Mutating a nanobody against the copper chaperone CopZ

The target was CopZ from the Terrabacteria group, a small bacterial protein that carries copper ions. The site comprised two helices and their adjoining loops, a surface rich in alanine with scattered polar and acidic residues.

Target sequence: MRVRLQLAGMSCQHCVRAVTQALQGIAGVHAAEVSLEPQEAWVDYDPDQASLEAMRAAVEAEGYQVVAVDPVEG

Starting nanobody: DVQLVESGGGLVQPGGSLRLSCAASESIDSLFFMAWYRQGPGEQRELVAVITSKGGTNYADSVKGRFTISRDNAKNMVYLLMSNLRPEDTAVYYCNRDRYAPWGQGTQVTVSS

Folding the sequences together gives this model.
């Protein structure tokens, strides 16, 4: 499955790397493509192992915000 | 698969403290994301606290400032330190790698005067 996370609070490529590593650290996340402009992440994941709740929590644990979650047909 | 066993629950009075433990069957270096959940009577299971592989933490609003999640990779342990406990914290507490089934038995925490 695939989801788009709209993000806030990122200001540099170091932030992009931190969010990428946090999302990729979740079991069942296959890929995370994080961008600064627009501030967003595209996440490819196995819904049996990973959840949107966990992704939001991981991003917030690194000090950033998830302002919207847009499910994408996978 | 990794097996996770919760312990440390018990009966405490309001304002009390407990430390829950989550013992992993494998090295937690392979457990990049760990979380504590809880399920109160007649309620759905809710996410309480998370710790990432980088050591970042996040908490549900209802427990912020009172609960602390931590991990000890050398002992393959994840902990939840609960302080200033309230009756609404009464629940069975579970650790997991997100929604990965099966869930463990959990550990009962009861906060009652």
């Amino acid at each position: 499955m695939r989801v788009r996370l709209q993000l806030a609070g990122m200001s540099c490529q170091h932030c992009v790397r931190a969010v990428t590593q946090a999302l990729q650290g979740i079991a069942g996340v296959h890929a995370a493509e994080v961008s600064l402009e627009p501030q967003e992440a595209w996440v490819d994941y196995d819904p049996d192992q990973a959840s949107l709740e966990a992704m939001r929590a991981a991003v917030e644990a690194e000090g950033y915000q998830v302002v919207a979650v847009d499910p994408v047909e996978g | 698969d990794v097996q996770l066993v919760e312990s440390g629950g018990g009966l405490v009075q309001p304002g009390g403290s407990l430390r829950l433990s989550c013992a992993a069957s494998e090295s937690i270096d392979s457990l990049f994301f760990m979380a504590w959940y809880r399920q109160g009577p007649g309620e759905q299971r809710e996410l309480v606290a998370v710790i990432t592989s980088k050591g970042g933490t996040n908490y549900a609003d209802s427990v912020k400032g009172r609960f602390t999640i931590s991990r000890d990779n050398a002992k393959n342990m994840v902990y939840l330190l609960m302080s200033n406990l309230r009756p609404e914290d009464t629940a069975v507490y579970y650790c997991n790698r997100d929604r990965y089934a099966p869930w463990g038995q959990g550990t009962q925490v009861t906060v009652s005067s």

All structures and binding outcomes described here were computed rather than measured. Residues are numbered sequentially along each chain, without an antibody scheme. Every mutation was in the binder, and each variant was compared with its parent sequence, the best design up to that point.

The predicted grip of the Lys54Arg variant on the target tightened. In CDR2, lysine had hydrogen-bonded to target Gln21, whereas arginine lay against target Glu62 and formed a salt bridge. That charge pairing probably explained the gain in this background, and the variant became the parent sequence.

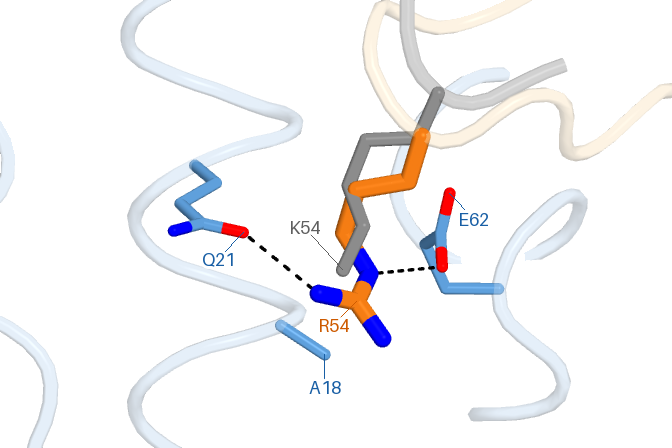
Lys54Arg near target Gln21 and Glu62, with the old side chain gray, the new one orange and target residues blue. Dashes in these pictures mark polar contacts in a single prediction; the text goes by what most predictions agree on, which may be fewer bonds.

Next came Phe33Trp in CDR1, which greatly diminished predicted binding. Phenylalanine had rested on target Ala54 and Ala58, and with tryptophan no reliable complex emerged. The larger indole may not have fitted so close to the helix.

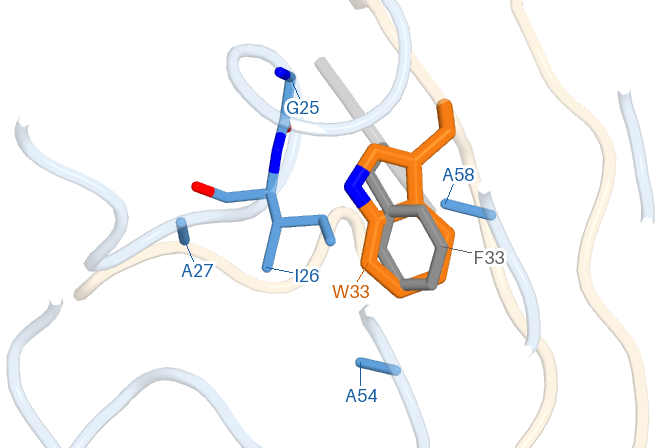
Phe33Trp with target Ile26, Ala54 and Ala58.

For the CDR2 variant combining Val50Ile, Thr52Val, Arg54Gly and Asn58Lys, modelled binding deteriorated sharply, leaving no trustworthy placement. Binder Val50 had touched target Ala57, and binder Asn58 had met target Glu60 and Ala61. The mutations also removed the hydroxyl and the positive charge that engaged target Glu62, a plausible cost, though none could be blamed individually.

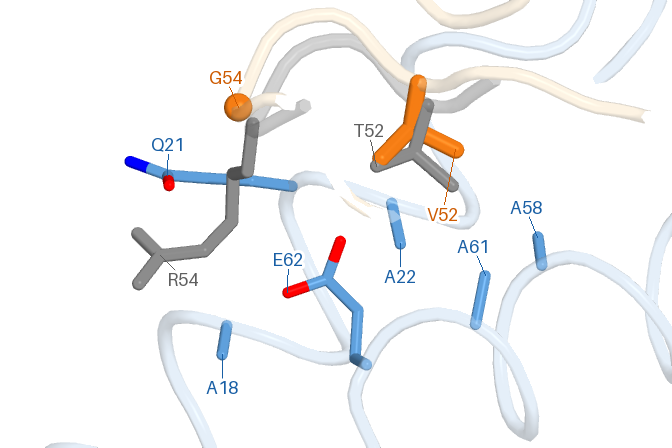
Thr52Val and Arg54Gly, laid onto the parent's pose, near target Gln21 and Glu62.

Following Asp98Leu in CDR3, the complex showed severely impaired binding in the prediction. Aspartate had hydrogen-bonded to both the side chain and backbone of target Ser51. Leucine is similar in size but cannot make those bonds, which may be why the binder found no settled position.

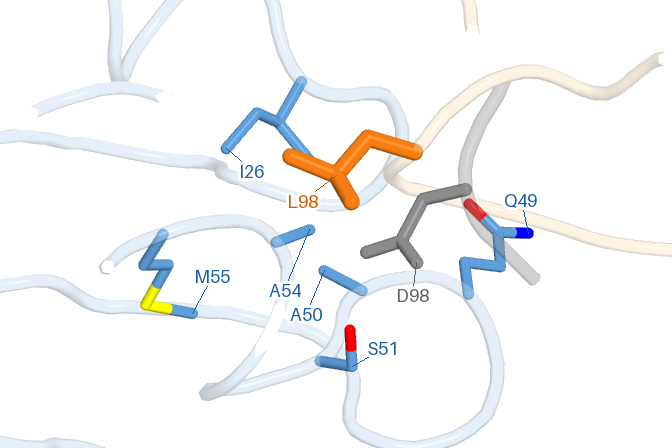
Asp98Leu, laid onto the parent's pose, beside target Ala50, Ser51 and Ala54.

With Leu31Thr, Asn58Glu, Asp98Gln and Arg99Asn together, the computed grip loosened drastically and the placement became uncertain. Binder Leu31 had made no lasting contact, and Arg99 had only grazed target Ser51. Replacing the aspartate bonded to Ser51 was one suspect, and putting a negative charge near target Glu60 was another, but their effects could not be separated.

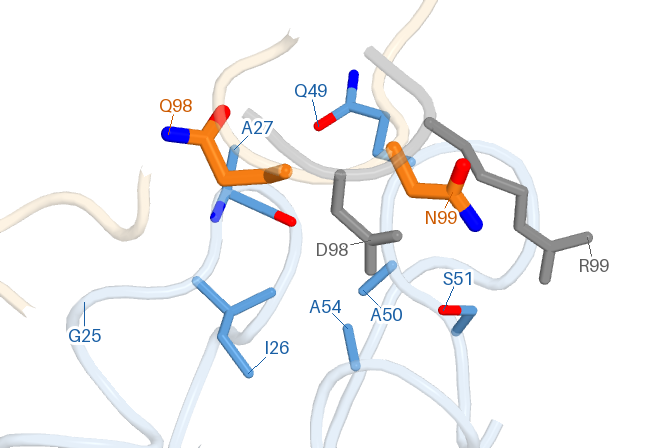
Asp98Gln and Arg99Asn, laid onto the parent's pose, near target Gln49 and Ser51.

Val50Phe was then examined, and predicted binding was much diminished by it. The compact CDR2 valine had sat against target Ala57, while phenylalanine gave no dependable arrangement. An aromatic ring probably needed more room than the helix face allowed.

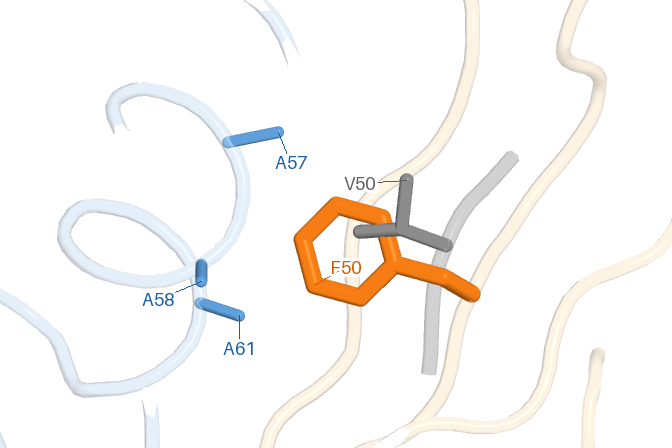
Val50Phe facing target Ala57, Ala58 and Ala61.

For the variant carrying Asp29Ser, Phe32Tyr, Arg54Lys and Tyr100Gln, predicted binding improved. In CDR1, phenylalanine had merely brushed target Gly25, but tyrosine covered Ala22 and Gly25 and hydrogen-bonded to Glu62. The restored lysine gave up the salt bridge, stayed against target Glu62 and regained its bond to Gln21. In CDR3, Gln100 only skimmed target Ala27 and Gln49, where tyrosine had leaned on Gln49. Binder position 29 made no stable contact either way. Tyr32 was an appealing explanation, but the gain belonged to the set, and all four mutations entered the parent sequence.

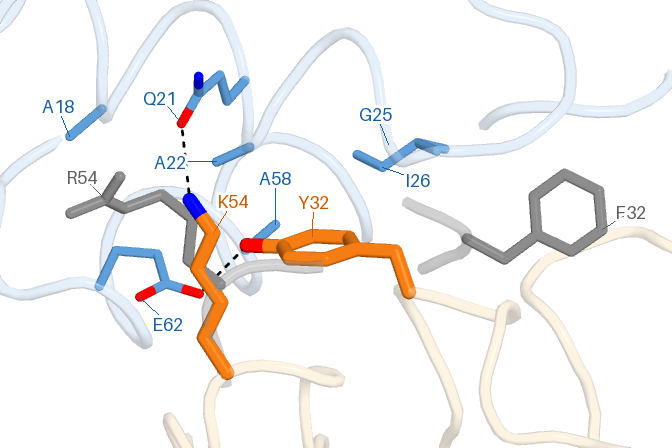
Arg54Lys and Phe32Tyr with target Gln21, Ala22, Gly25 and Glu62.

Following Phe33Leu, the modelled complex showed impaired binding. Leucine still reached target Ala54 and Ala58, but binder Asp98 lost its close fit against target Ala50 and Ser51. The phenyl ring may therefore have helped seat the neighbouring CDR3 as well as covering the helix.

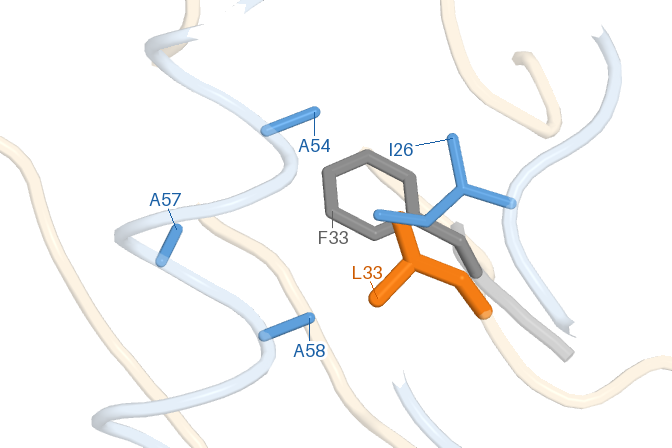
Phe33Leu beside target Ile26, Ala54 and Ala58.

The predicted grip of the Arg99Val variant loosened greatly. In this parent, the CDR3 arginine ran along target Asp48, Gln49 and Ser51 and hydrogen-bonded to the backbone of Pro47, while its own backbone bonded to that of Gln49. Valine, which yielded no credible complex, presumably lacked the reach and polar tip to hold this loop.

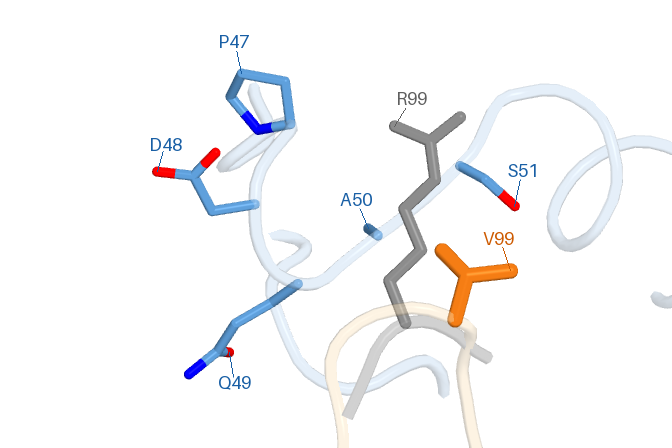
Arg99Val beside the target loop from Pro47 to Ser51.

Tyr32Leu diminished the computed binding. Leucine kept the contact with target Gly25 but lost Ala22 and the hydrogen bond to Glu62, and binder Asp98 fitted less closely against target Ser51. New contacts from binder Phe33, Thr52 and Gln100, to target Ile26, Ala58 and Gln49 respectively, did not make up the difference. This supported a role for the tyrosine, though it did not separate ring from hydroxyl.

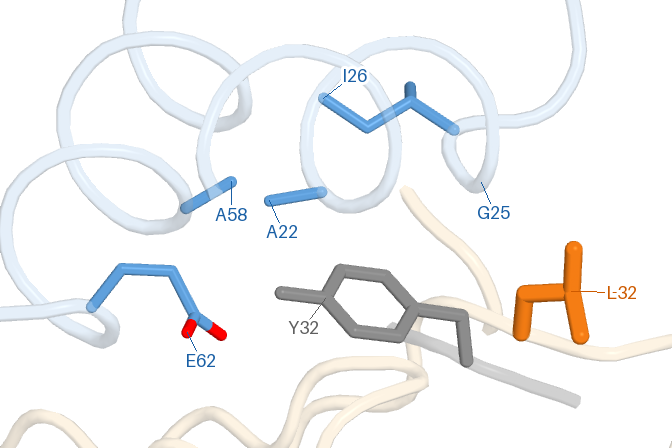
Tyr32Leu with target Ala22, Gly25 and Glu62.

For the Asp98Tyr variant, binding was predicted to deteriorate severely, and the model settled on no clear orientation. Aspartate had nestled among target Ala50, Ser51 and Ala54 while bonding to the serine. A tyrosine hydroxyl can hydrogen-bond too, but it sits beyond a bulky ring and probably could not stand in for the short carboxylate.

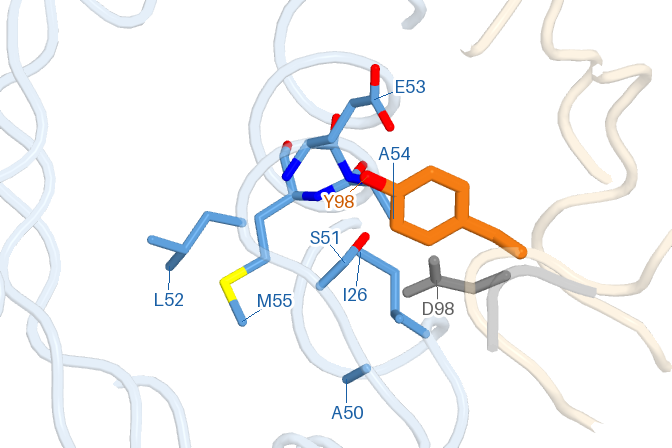
Asp98Tyr, laid onto the parent's pose, near target Ala50, Ser51 and Ala54.

Following Thr57Gly in CDR2, predicted binding was heavily impaired and no firm placement remained. The threonine had only glanced off target Ala61, so contacts did not explain the size of the loss. Glycine may have made the loop too flexible.

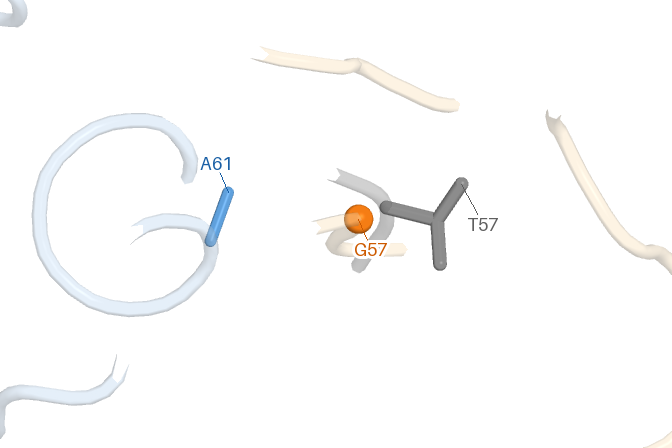
Thr57Gly near target Ala61.

The modelled grip of the Gly56Ile variant slackened greatly, and its position on the target was unresolved. This CDR2 glycine had made only a marginal contact with target Ala61. Glycine permits backbone angles that a branched residue resists, so isoleucine may have distorted the turn or crowded the helix.

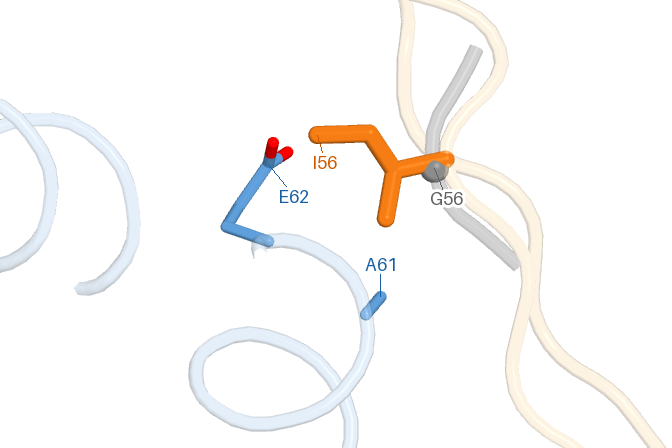
Gly56Ile, laid onto the parent's pose, near target Ala61 and Glu62.

Arg99His was examined next, and it cut predicted binding sharply. Histidine still touched target Ser51 but lost arginine's hold on Pro47, Asp48 and Gln49. Binder Asp98 also lost its hydrogen bonds to target Ser51 and its contact with Ala50, suggesting that the two CDR3 residues engaged this loop as a unit.

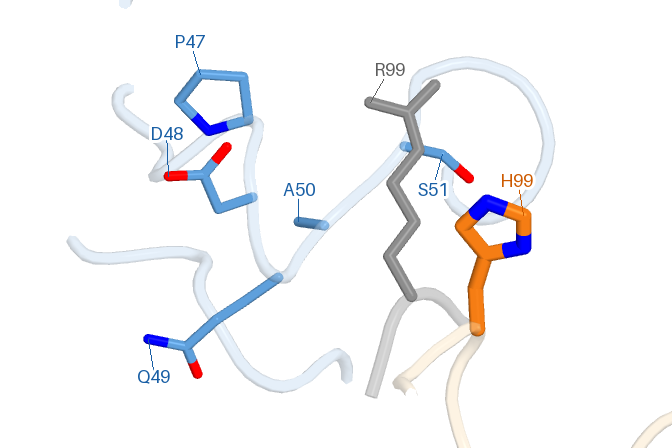
Arg99His with target Pro47, Asp48, Gln49 and Ser51.

For the Phe33Met variant, computed binding deteriorated greatly, with no convincing complex. Methionine is hydrophobic but flexible, and apparently could not replace the flat ring over target Ala54 and Ala58. With tryptophan and leucine also faring worse, shape seemed to matter here beyond hydrophobicity alone.

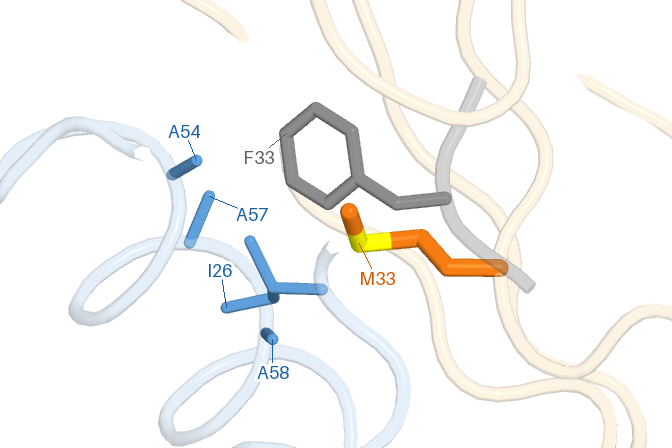
Phe33Met facing target Ile26, Ala54 and Ala58.

Following Thr52Arg in CDR2, the complex showed badly impaired binding in the model, and its geometry became doubtful. Threonine had hydrogen-bonded to target Glu62. Arginine offered a complementary charge, but was probably too long for a position served by a short hydroxyl side chain.

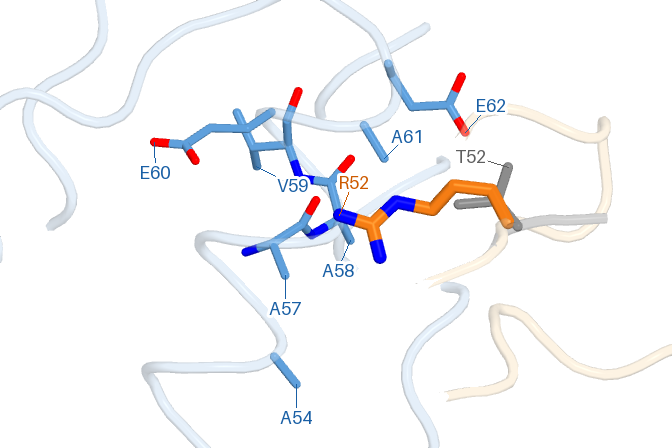
Thr52Arg, laid onto the parent's pose, near target Ala58, Ala61 and Glu62.

The predicted grip of the Ala101Gly variant tightened greatly. Neither residue at this CDR3 position held a lasting contact with the target. Elsewhere, binder Phe33 exchanged target Ala58 for Ile26, and binder Gln100 settled against target Ala27. Glycine may have freed the loop to seat better, although these small shifts did not fully explain the gain. The variant became the parent sequence.

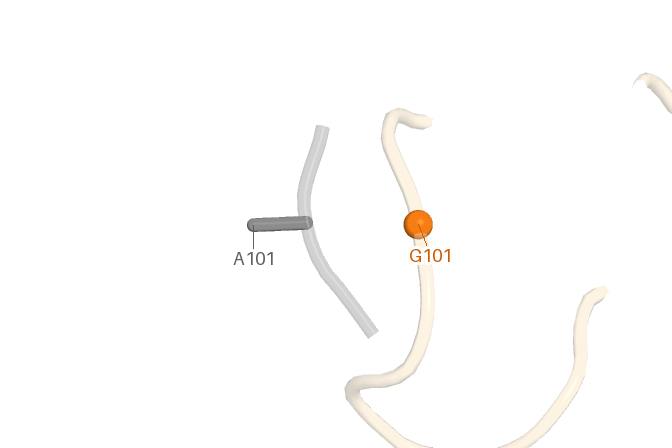
Ala101Gly, with no target residue close enough to be drawn.

Arg99Leu greatly diminished the expected binding, and no reliable bound arrangement was found. Arginine had still been bonded to the backbone of target Pro47 and lay along Asp48, Gln49 and Ser51. Like valine and histidine, leucine probably fell short because it lacked that long side chain with a hydrogen-bonding tip.

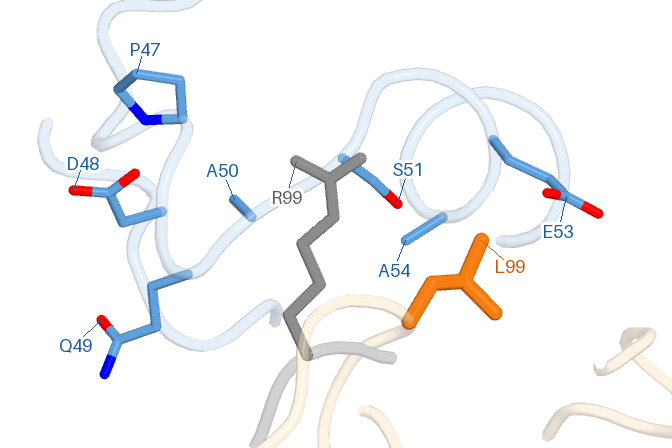
Arg99Leu near target Pro47, Asp48, Gln49 and Ser51.

The best design overall was the Ala101Gly variant, which also carried Asp29Ser, Phe32Tyr and Tyr100Gln, with position 54 back to lysine. Its interface was modelled with confidence, and its predicted binding was far better than that of the starting nanobody.

Final nanobody: DVQLVESGGGLVQPGGSLRLSCAASESISSLYFMAWYRQGPGEQRELVAVITSKGGTNYADSVKGRFTISRDNAKNMVYLLMSNLRPEDTAVYYCNRDRQGPWGQGTQVTVSS

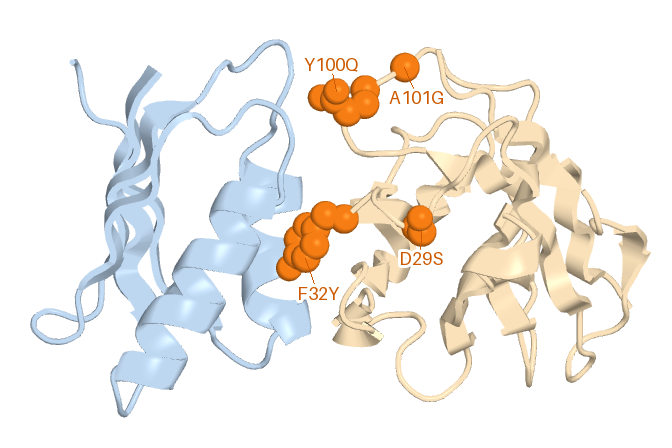
The final complex, with the target pale blue, the binder pale orange and side chains that differ from the start as orange spheres.

For this target, the predictions favored a close fit over the alanine-rich helices. Binder Phe33 covered target Ile26 and Ala54, and compact Val50 met target Ala57, flanked by framework Leu47 on target Glu53 and binder Asn58 on target Ala57 and Ala61. Around target Glu62 they favored hydrogen-bond donors of suitable reach: binder Tyr32, whose ring also covered target Ala22, Gly25 and Ile26, and the short Thr52. Binder position 54 accommodated either long basic residue, with the final lysine bonding to target Gln21.

At the target loop from Pro47 to Ser51, the predictions favored a short carboxylate at binder position 98 for Ser51 and an arginine at 99 for the Pro47 backbone. Binder Gln100 added a bond to the target's Gln49 backbone, and glycine was preferred to alanine at 101. They disfavored extra bulk at binder positions 33, 50 and 52, aliphatic replacements for Tyr32 or Phe33, and every replacement tried for Asp98 or Arg99. They also argued against casually changing binder Gly56 or Thr57, which mattered far more than their slight contacts suggested.